Engineer: The target is GDP-mannose 4,6 dehydratase from Pseudomonadota: MRVLVTGGAGFIGSALVRHLIRDKGDTVLTVDKLTYAGSLRSLRDIAGRPEHTFVLADICDRCAMDNIFASFRPDKVVHLAAESHVDRSISDAEDFMRTNVMGTYSLLEAARTYYDNLSRHDQERFRFLHAISRS

The starting nanobody, numbered sequentially along its chain: QVQLVETGGGLVQAGGSLRLSCAASGNTDGIILTGWFRQAPGKQRELVAAILSDGLTYYADSVKGRFTISRDNTKGSVYLQMNSLKPEDTAVYYCAAHKVSSSGRLGKYWGRGTQVTVSS

A model of the two together, with the target as the first chain:
């Protein structure tokens, strides 16, 4: 499968990306904004794999996301919840919430546009997975 | 499928308040984002506020501090409390939901809209 993983350079995301490549034999494109120093270090052990591509992008950037969908043509999107937030001020907390909600919205809209232009067969195979919160 | 019905619109004087309600029915499992959108005459539809399934919220700059989005987890209803209303808030307000089924299929659903008119 061709799997687009957003948030894949974080702690949970990198473990998923390794699993998809090593255990599932998937082709993976990882999209991450790298808001923390050293995020690429979490992917070091697979960085040279031909099955893995990393793209530095903000999922709020609709043009970038449309280009990624058009060029990579994923069979599955895995959207990971934002990692734990460090609350140093109210302004930082508002920016974090805005980015996560707008990012999820922007990604869903881009995925929907991509999905709508797929053949019926490819539409039936396409999957979106969202890991935002657990009860 | 999911059906969305907005209620609570109406005519109000500037400075007043309204509370919009979005009731969802049908197979509502897997709704991950619910948003309020508005469309004024001659303008494009714009996102006003949104809430994720985990409770995180977003507000457009034009309504921040005046509008509050919330969800009743028991009923699955989503609300938009609109305070300090301005004539510029006059629009048709739509509720929309993004759903991902247990099998990973995408769904997007719109309500029919409710008119909000703010007189000066």

Analyst: No binder here has been made or tested; all structures and binding effects are predictions.

Engineer: The binder's Ile32, in CDR1, rests against the target's Leu108 and His130. How does Ile32His change affinity?

Analyst: It is predicted to lower it. No reliable binding position emerges, perhaps because polar histidine suits target Leu108 less well.

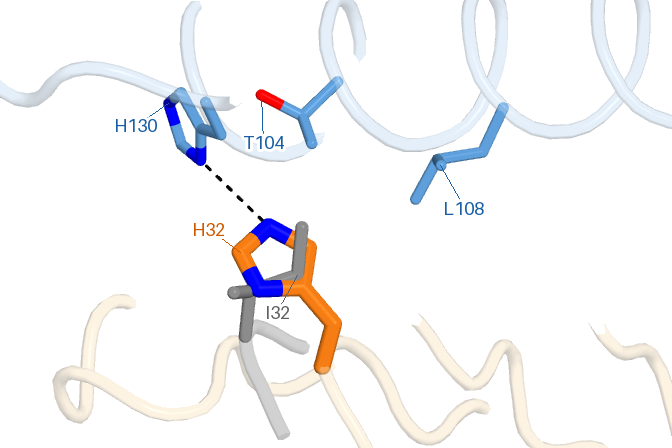
Ile32His near Thr104, Leu108 and His130, with the old side chain gray, the new orange and target residues blue. Dashes in these pictures mark polar contacts in a single prediction; some don't hold up in repeat predictions, and the text doesn't count them.

Engineer: Does Leu56Lys/Leu106Glu loosen the hold? CDR2's Leu56 contacts target Met97, and CDR3's Leu106 contacts target Ala111, Phe126 and Phe128.

Analyst: Yes, the predicted hold weakens greatly, and placement becomes uncertain. Charges against these oily residues are probably costly, though neither edit is isolated.

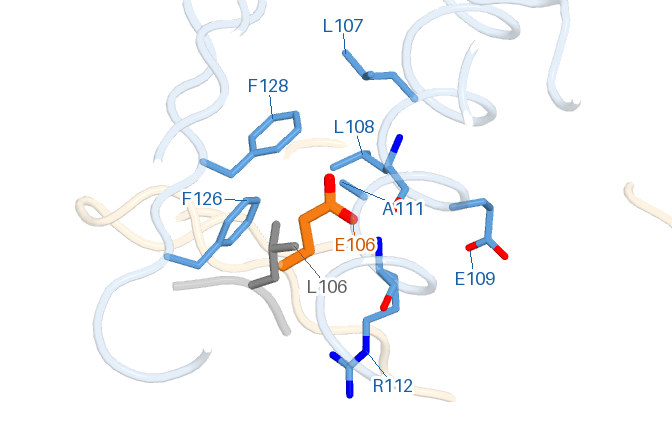
Leu106Glu overlaid on the earlier pose, near target Ala111, Phe126 and Phe128.

Engineer: Ser102, in CDR3, has no lasting target contact. Is Ser102Ala worth it?

Analyst: Not for binding; little change is expected. Alanine also stays clear of the target. A salt bridge appears between binder Lys64 and target Glu94, without evident benefit.

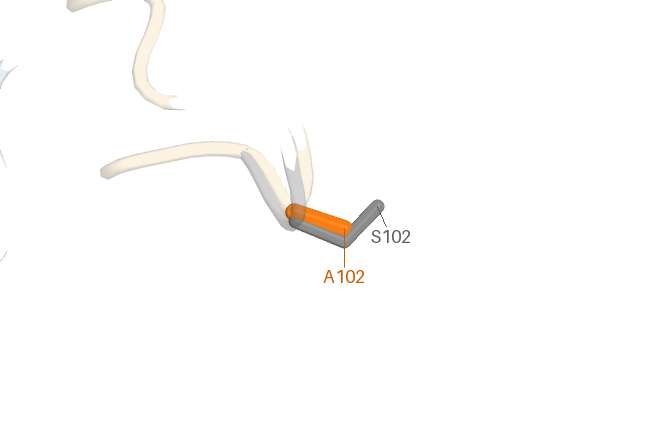
Ser102Ala, with no target residue close enough to draw.

Engineer: Ala50, in CDR2, grazes target Val101. Would Ala50Tyr hold more firmly?

Analyst: No, far less firmly in the prediction. The binder finds no settled position, suggesting there is no room for a ring.

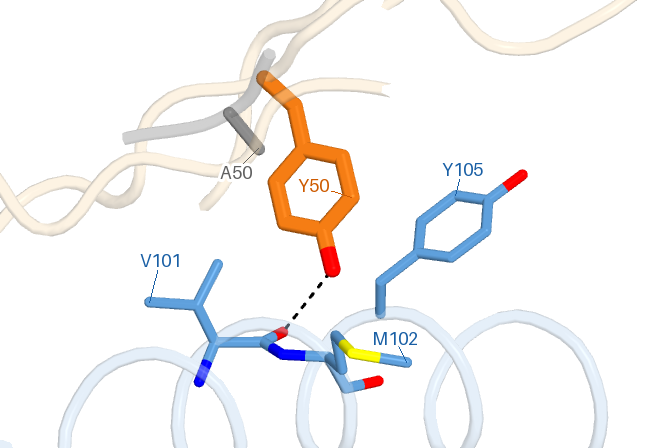
Ala50Tyr near target Val101, Met102 and Tyr105.

Engineer: CDR3's Gly107 brushes target Arg112. Classify the effect of Gly107Phe on binding.

Analyst: Sharply decreased, as modelled, with no dependable fit. The loop may need glycine's small size or backbone freedom.

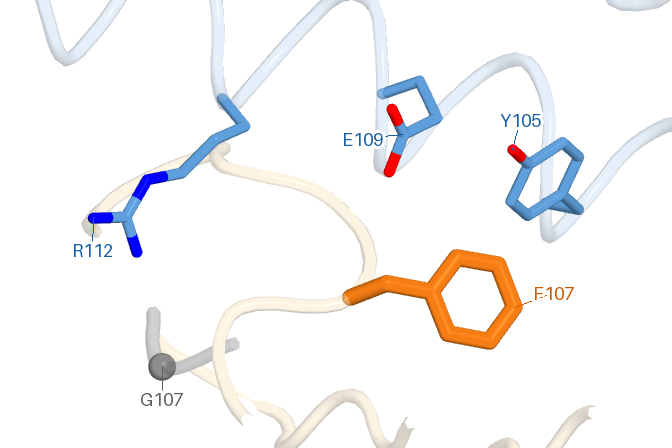
Gly107Phe overlaid on the earlier pose, near target Tyr105, Glu109 and Arg112.

Engineer: Does Leu52Thr/Gly107Gln make a better or worse binder? CDR2's Leu52 lies against target Val101 and Thr104, while Gly107 just reaches target Arg112.

Analyst: A much worse one, by prediction, and its placement is unresolved. Either lost nonpolar contact or replacing the glycine could be responsible.

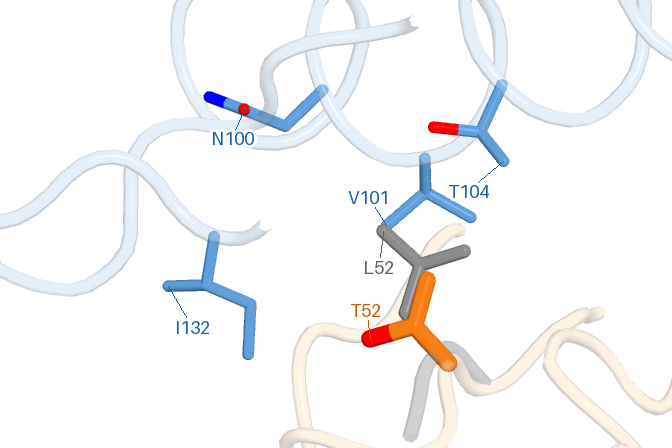
Leu52Thr near target Asn100, Val101 and Thr104.

Engineer: CDR3's Val100 sits against target Phe128. What does Val100Leu do to affinity?

Analyst: Predicted affinity falls steeply, and no convincing complex forms. Both residues are hydrophobic, so valine's compact shape probably matters.

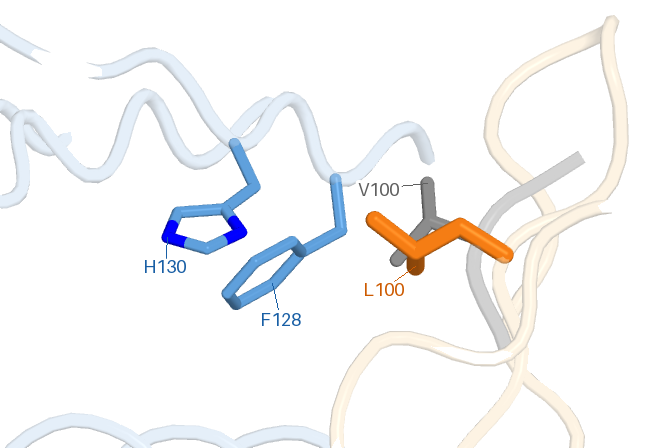
Val100Leu near target Phe128 and His130.

Engineer: Does Leu52Ser/Ser103Thr reduce the hold? Leu52 covers target Val101 and Thr104; CDR3's Ser103 makes a backbone hydrogen bond with target Arg127.

Analyst: Yes, the computed hold drops greatly, leaving the arrangement uncertain. Shrinking Leu52 is again a suspect, but again a second edit accompanies it.

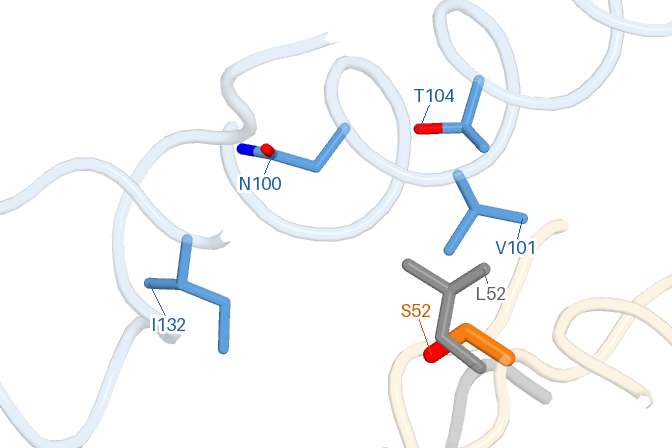
Leu52Ser near target Asn100, Val101 and Thr104.

Engineer: Is Leu56Ser worthwhile? That leucine leans on target Met97.

Analyst: Probably, yes. A gain in binding is predicted, making this the best design so far. Serine only skims target Met97, Asn100 and Val101. Those contacts don't explain the gain, though a small residue may fit more easily.

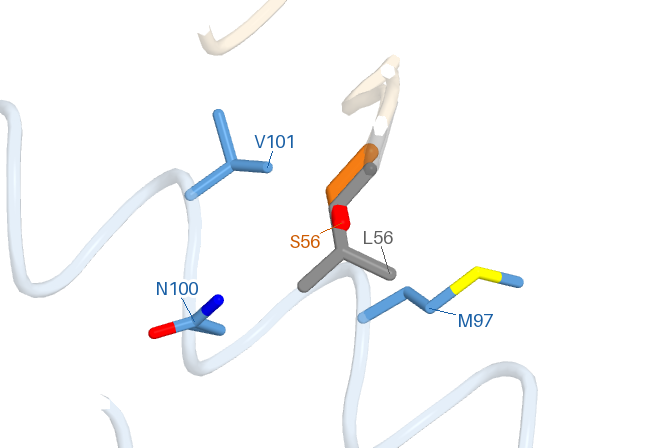
Leu56Ser near target Met97, Asn100 and Val101.

Engineer: With Ser56 kept, would Tyr58Asp grip more firmly? This CDR2 tyrosine spans target Arg98, Val101 and Met102.

Analyst: No, the expected grip is far weaker. Aspartate reaches the same residues, but framework Asp61 loses its salt bridge to target Arg98. A small charged group probably replaces the ring's broad surface poorly.

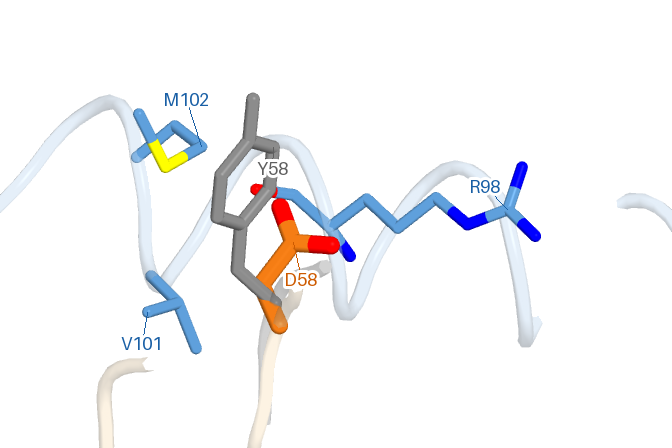
Tyr58Asp near target Arg98, Val101 and Met102.

Engineer: CDR3's Lys108 forms a salt bridge with target Glu109. How would you classify binding with Lys108Leu?

Analyst: Essentially unchanged, in the prediction, so lysine stays. Leucine only brushes target Glu109 and Arg112, suggesting the bridge adds little.

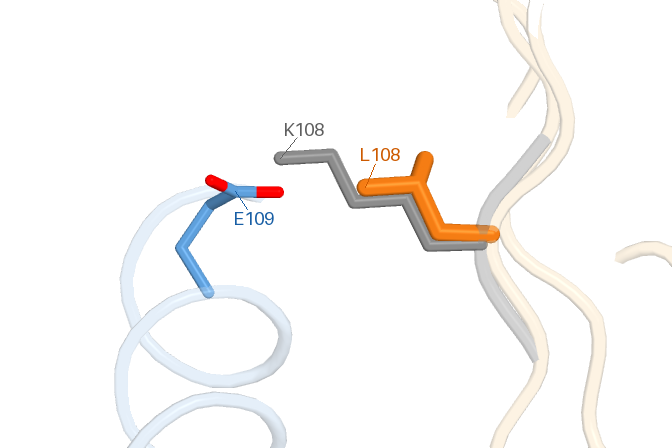
Lys108Leu near target Glu109.

Engineer: Is Val100Ile/Gly104Phe better or worse? Val100 touches target Phe128, and CDR3's Gly104 hydrogen-bonds to it, backbone to backbone.

Analyst: Predicted binding is much worse. Yet both contacts survive, Phe104 adds target Arg127 and Leu129, and binder Leu33 reaches target Leu108. The contacts don't explain the loss; extra bulk at either position may strain the loop.

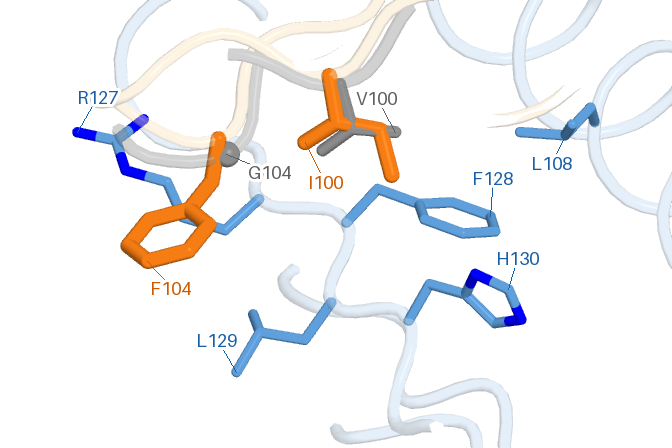
Val100Ile/Gly104Phe near target Arg127, Phe128 and Leu129.

Engineer: Leu106 nestles against target Ala111, Phe126 and Phe128, with a backbone hydrogen bond to target Arg112. How does Leu106Asp affect affinity?

Analyst: It is expected to lower it drastically, and no trustworthy fit remains. As with glutamate earlier, burying a charge in this hydrophobic patch is the likely problem.

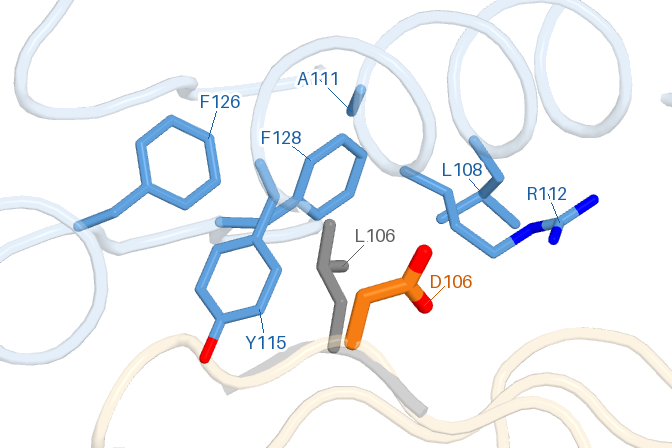
Leu106Asp near target Ala111, Arg112, Phe126 and Phe128.

Engineer: Does Ser53Tyr/Ser103Glu weaken the hold? CDR2's Ser53 grazes target Ile132, and Ser103 has that backbone bond with target Arg127.

Analyst: No, the predicted hold becomes firmer, and both edits join the best design so far. Tyr53 lies against target His130 and Ile132, Glu103 keeps the backbone bond, and binder Arg105 gains a hydrogen bond to target Glu124's backbone. The ring's added surface may help, but neither edit can be credited alone.

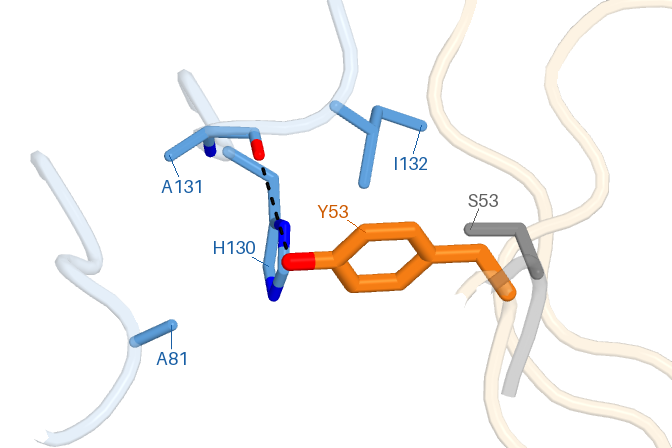
Ser53Tyr near target Ala81, His130 and Ile132.

Engineer: Is Leu33Gln/Tyr58Asp worth making? CDR1's Leu33 meets target Thr104 and Tyr105; Tyr58 still covers target Arg98, Val101 and Met102.

Analyst: Probably not; binding is predicted to fall heavily, with no clear placement. Tyr58Asp alone already does badly, so glutamine's share is unknown.

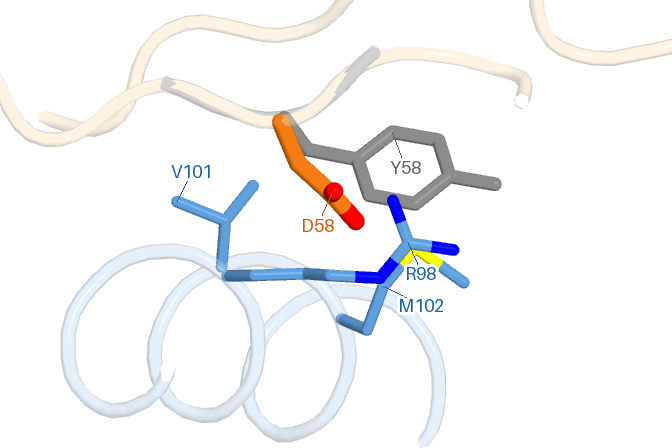
Tyr58Asp overlaid on the earlier pose, near target Arg98, Val101 and Met102.

Engineer: Would Ile32Leu/Tyr58Lys hold tighter? Ile32 contacts target Leu108 and His130, and Tyr58 contacts target Arg98, Val101 and Met102.

Analyst: No, the modelled hold is far looser. Leu32 keeps its partners, while Lys58 trades target Arg98 for Tyr105. Binder Asp54 gains a hydrogen bond to target Asn100, but the Asp61 salt bridge disappears, as does framework Leu47's contact with target Met102. Losing the ring is the likelier cause, though it isn't isolated here.

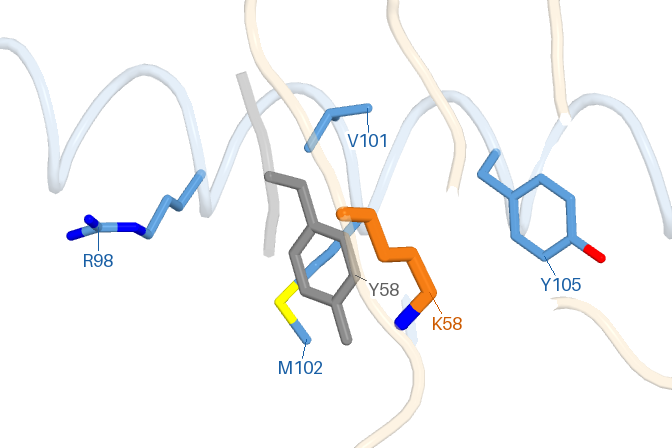
Tyr58Lys near target Arg98, Val101, Met102 and Tyr105.

Engineer: Leu52 now touches target Asn100, Val101 and Thr104. Is binding with Leu52Lys increased, decreased or unchanged?

Analyst: Greatly decreased, by prediction. Lysine hydrogen-bonds to target Asn100 and Thr104 but leaves Val101, and binder Arg105 loses its bond to target Glu124. Polar bonds apparently cannot replace leucine's nonpolar fit, consistent with the threonine and serine designs.

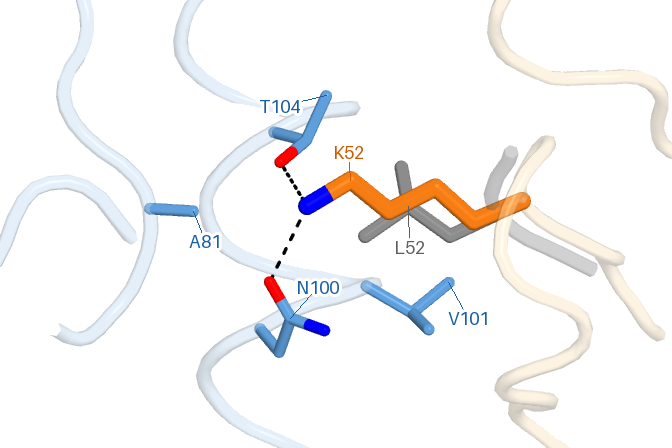
Leu52Lys near target Asn100, Val101 and Thr104.

Engineer: CDR3's His98 contacts target Tyr105 and Leu108 and hydrogen-bonds to target Glu109. Does His98Phe make a better or worse binder?

Analyst: A better one, as computed, so it is kept. Phenylalanine gives up the hydrogen bond but lies against the same target residues. Binder Lys108 gains contact with target Arg112, while binder Leu106 leaves target Phe126. The more hydrophobic ring probably suits this helical surface.

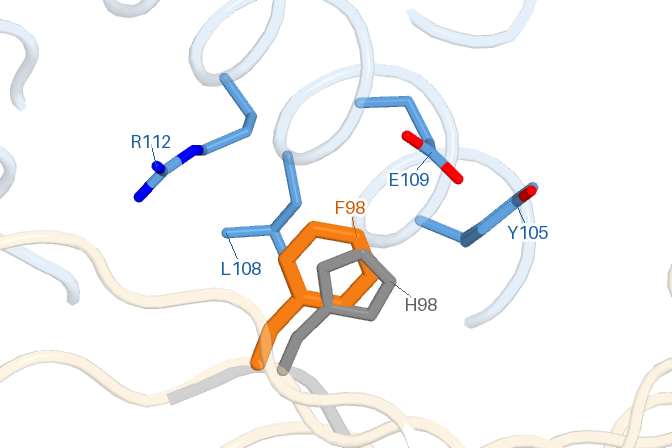
His98Phe near target Tyr105, Leu108, Glu109 and Arg112.

Engineer: Which design is best overall?

Analyst: The one carrying Ser53Tyr/Leu56Ser/His98Phe/Ser103Glu. Its predicted binding is far better than the start's, although the modelled interface is only moderately certain.

Its sequence: QVQLVETGGGLVQAGGSLRLSCAASGNTDGIILTGWFRQAPGKQRELVAAILYDGSTYYADSVKGRFTISRDNTKGSVYLQMNSLKPEDTAVYYCAAFKVSSEGRLGKYWGRGTQVTVSS

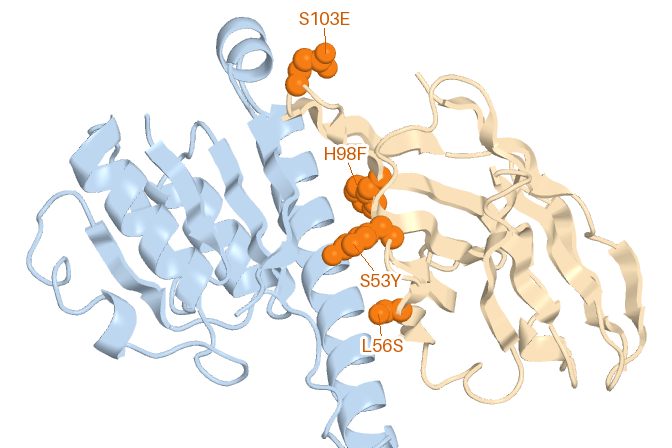
The final complex, with the target pale blue, the binder pale orange and changed side chains as orange spheres.

Engineer: What does this target want from a binder?

Analyst: The predictions favor well-fitted hydrophobic side chains. On the target's helical surface, that means binder Leu52 against Val101 and Thr104, Tyr58 across Arg98, Val101 and Met102, and Phe98 and Ile32 against Leu108. Binder Leu33, Phe37 and Leu47 surround target Tyr105, though none is changed alone.

Around target Phe128, they favor compact Val100 and nonpolar Leu106, with binder residues 103 and 104 making backbone bonds to the target strand. Binder Tyr53 over target His130 and Ile132 is favored together with Glu103.

Small residues look best at binder positions 50, 56 and 107, while 102 and 108 tolerate the swaps tried. The designs predicted to bind far worse suggest avoiding charge at 52, 58 and 106, and extra bulk at 50, 100, 107 and possibly 104, even when an edit adds contacts.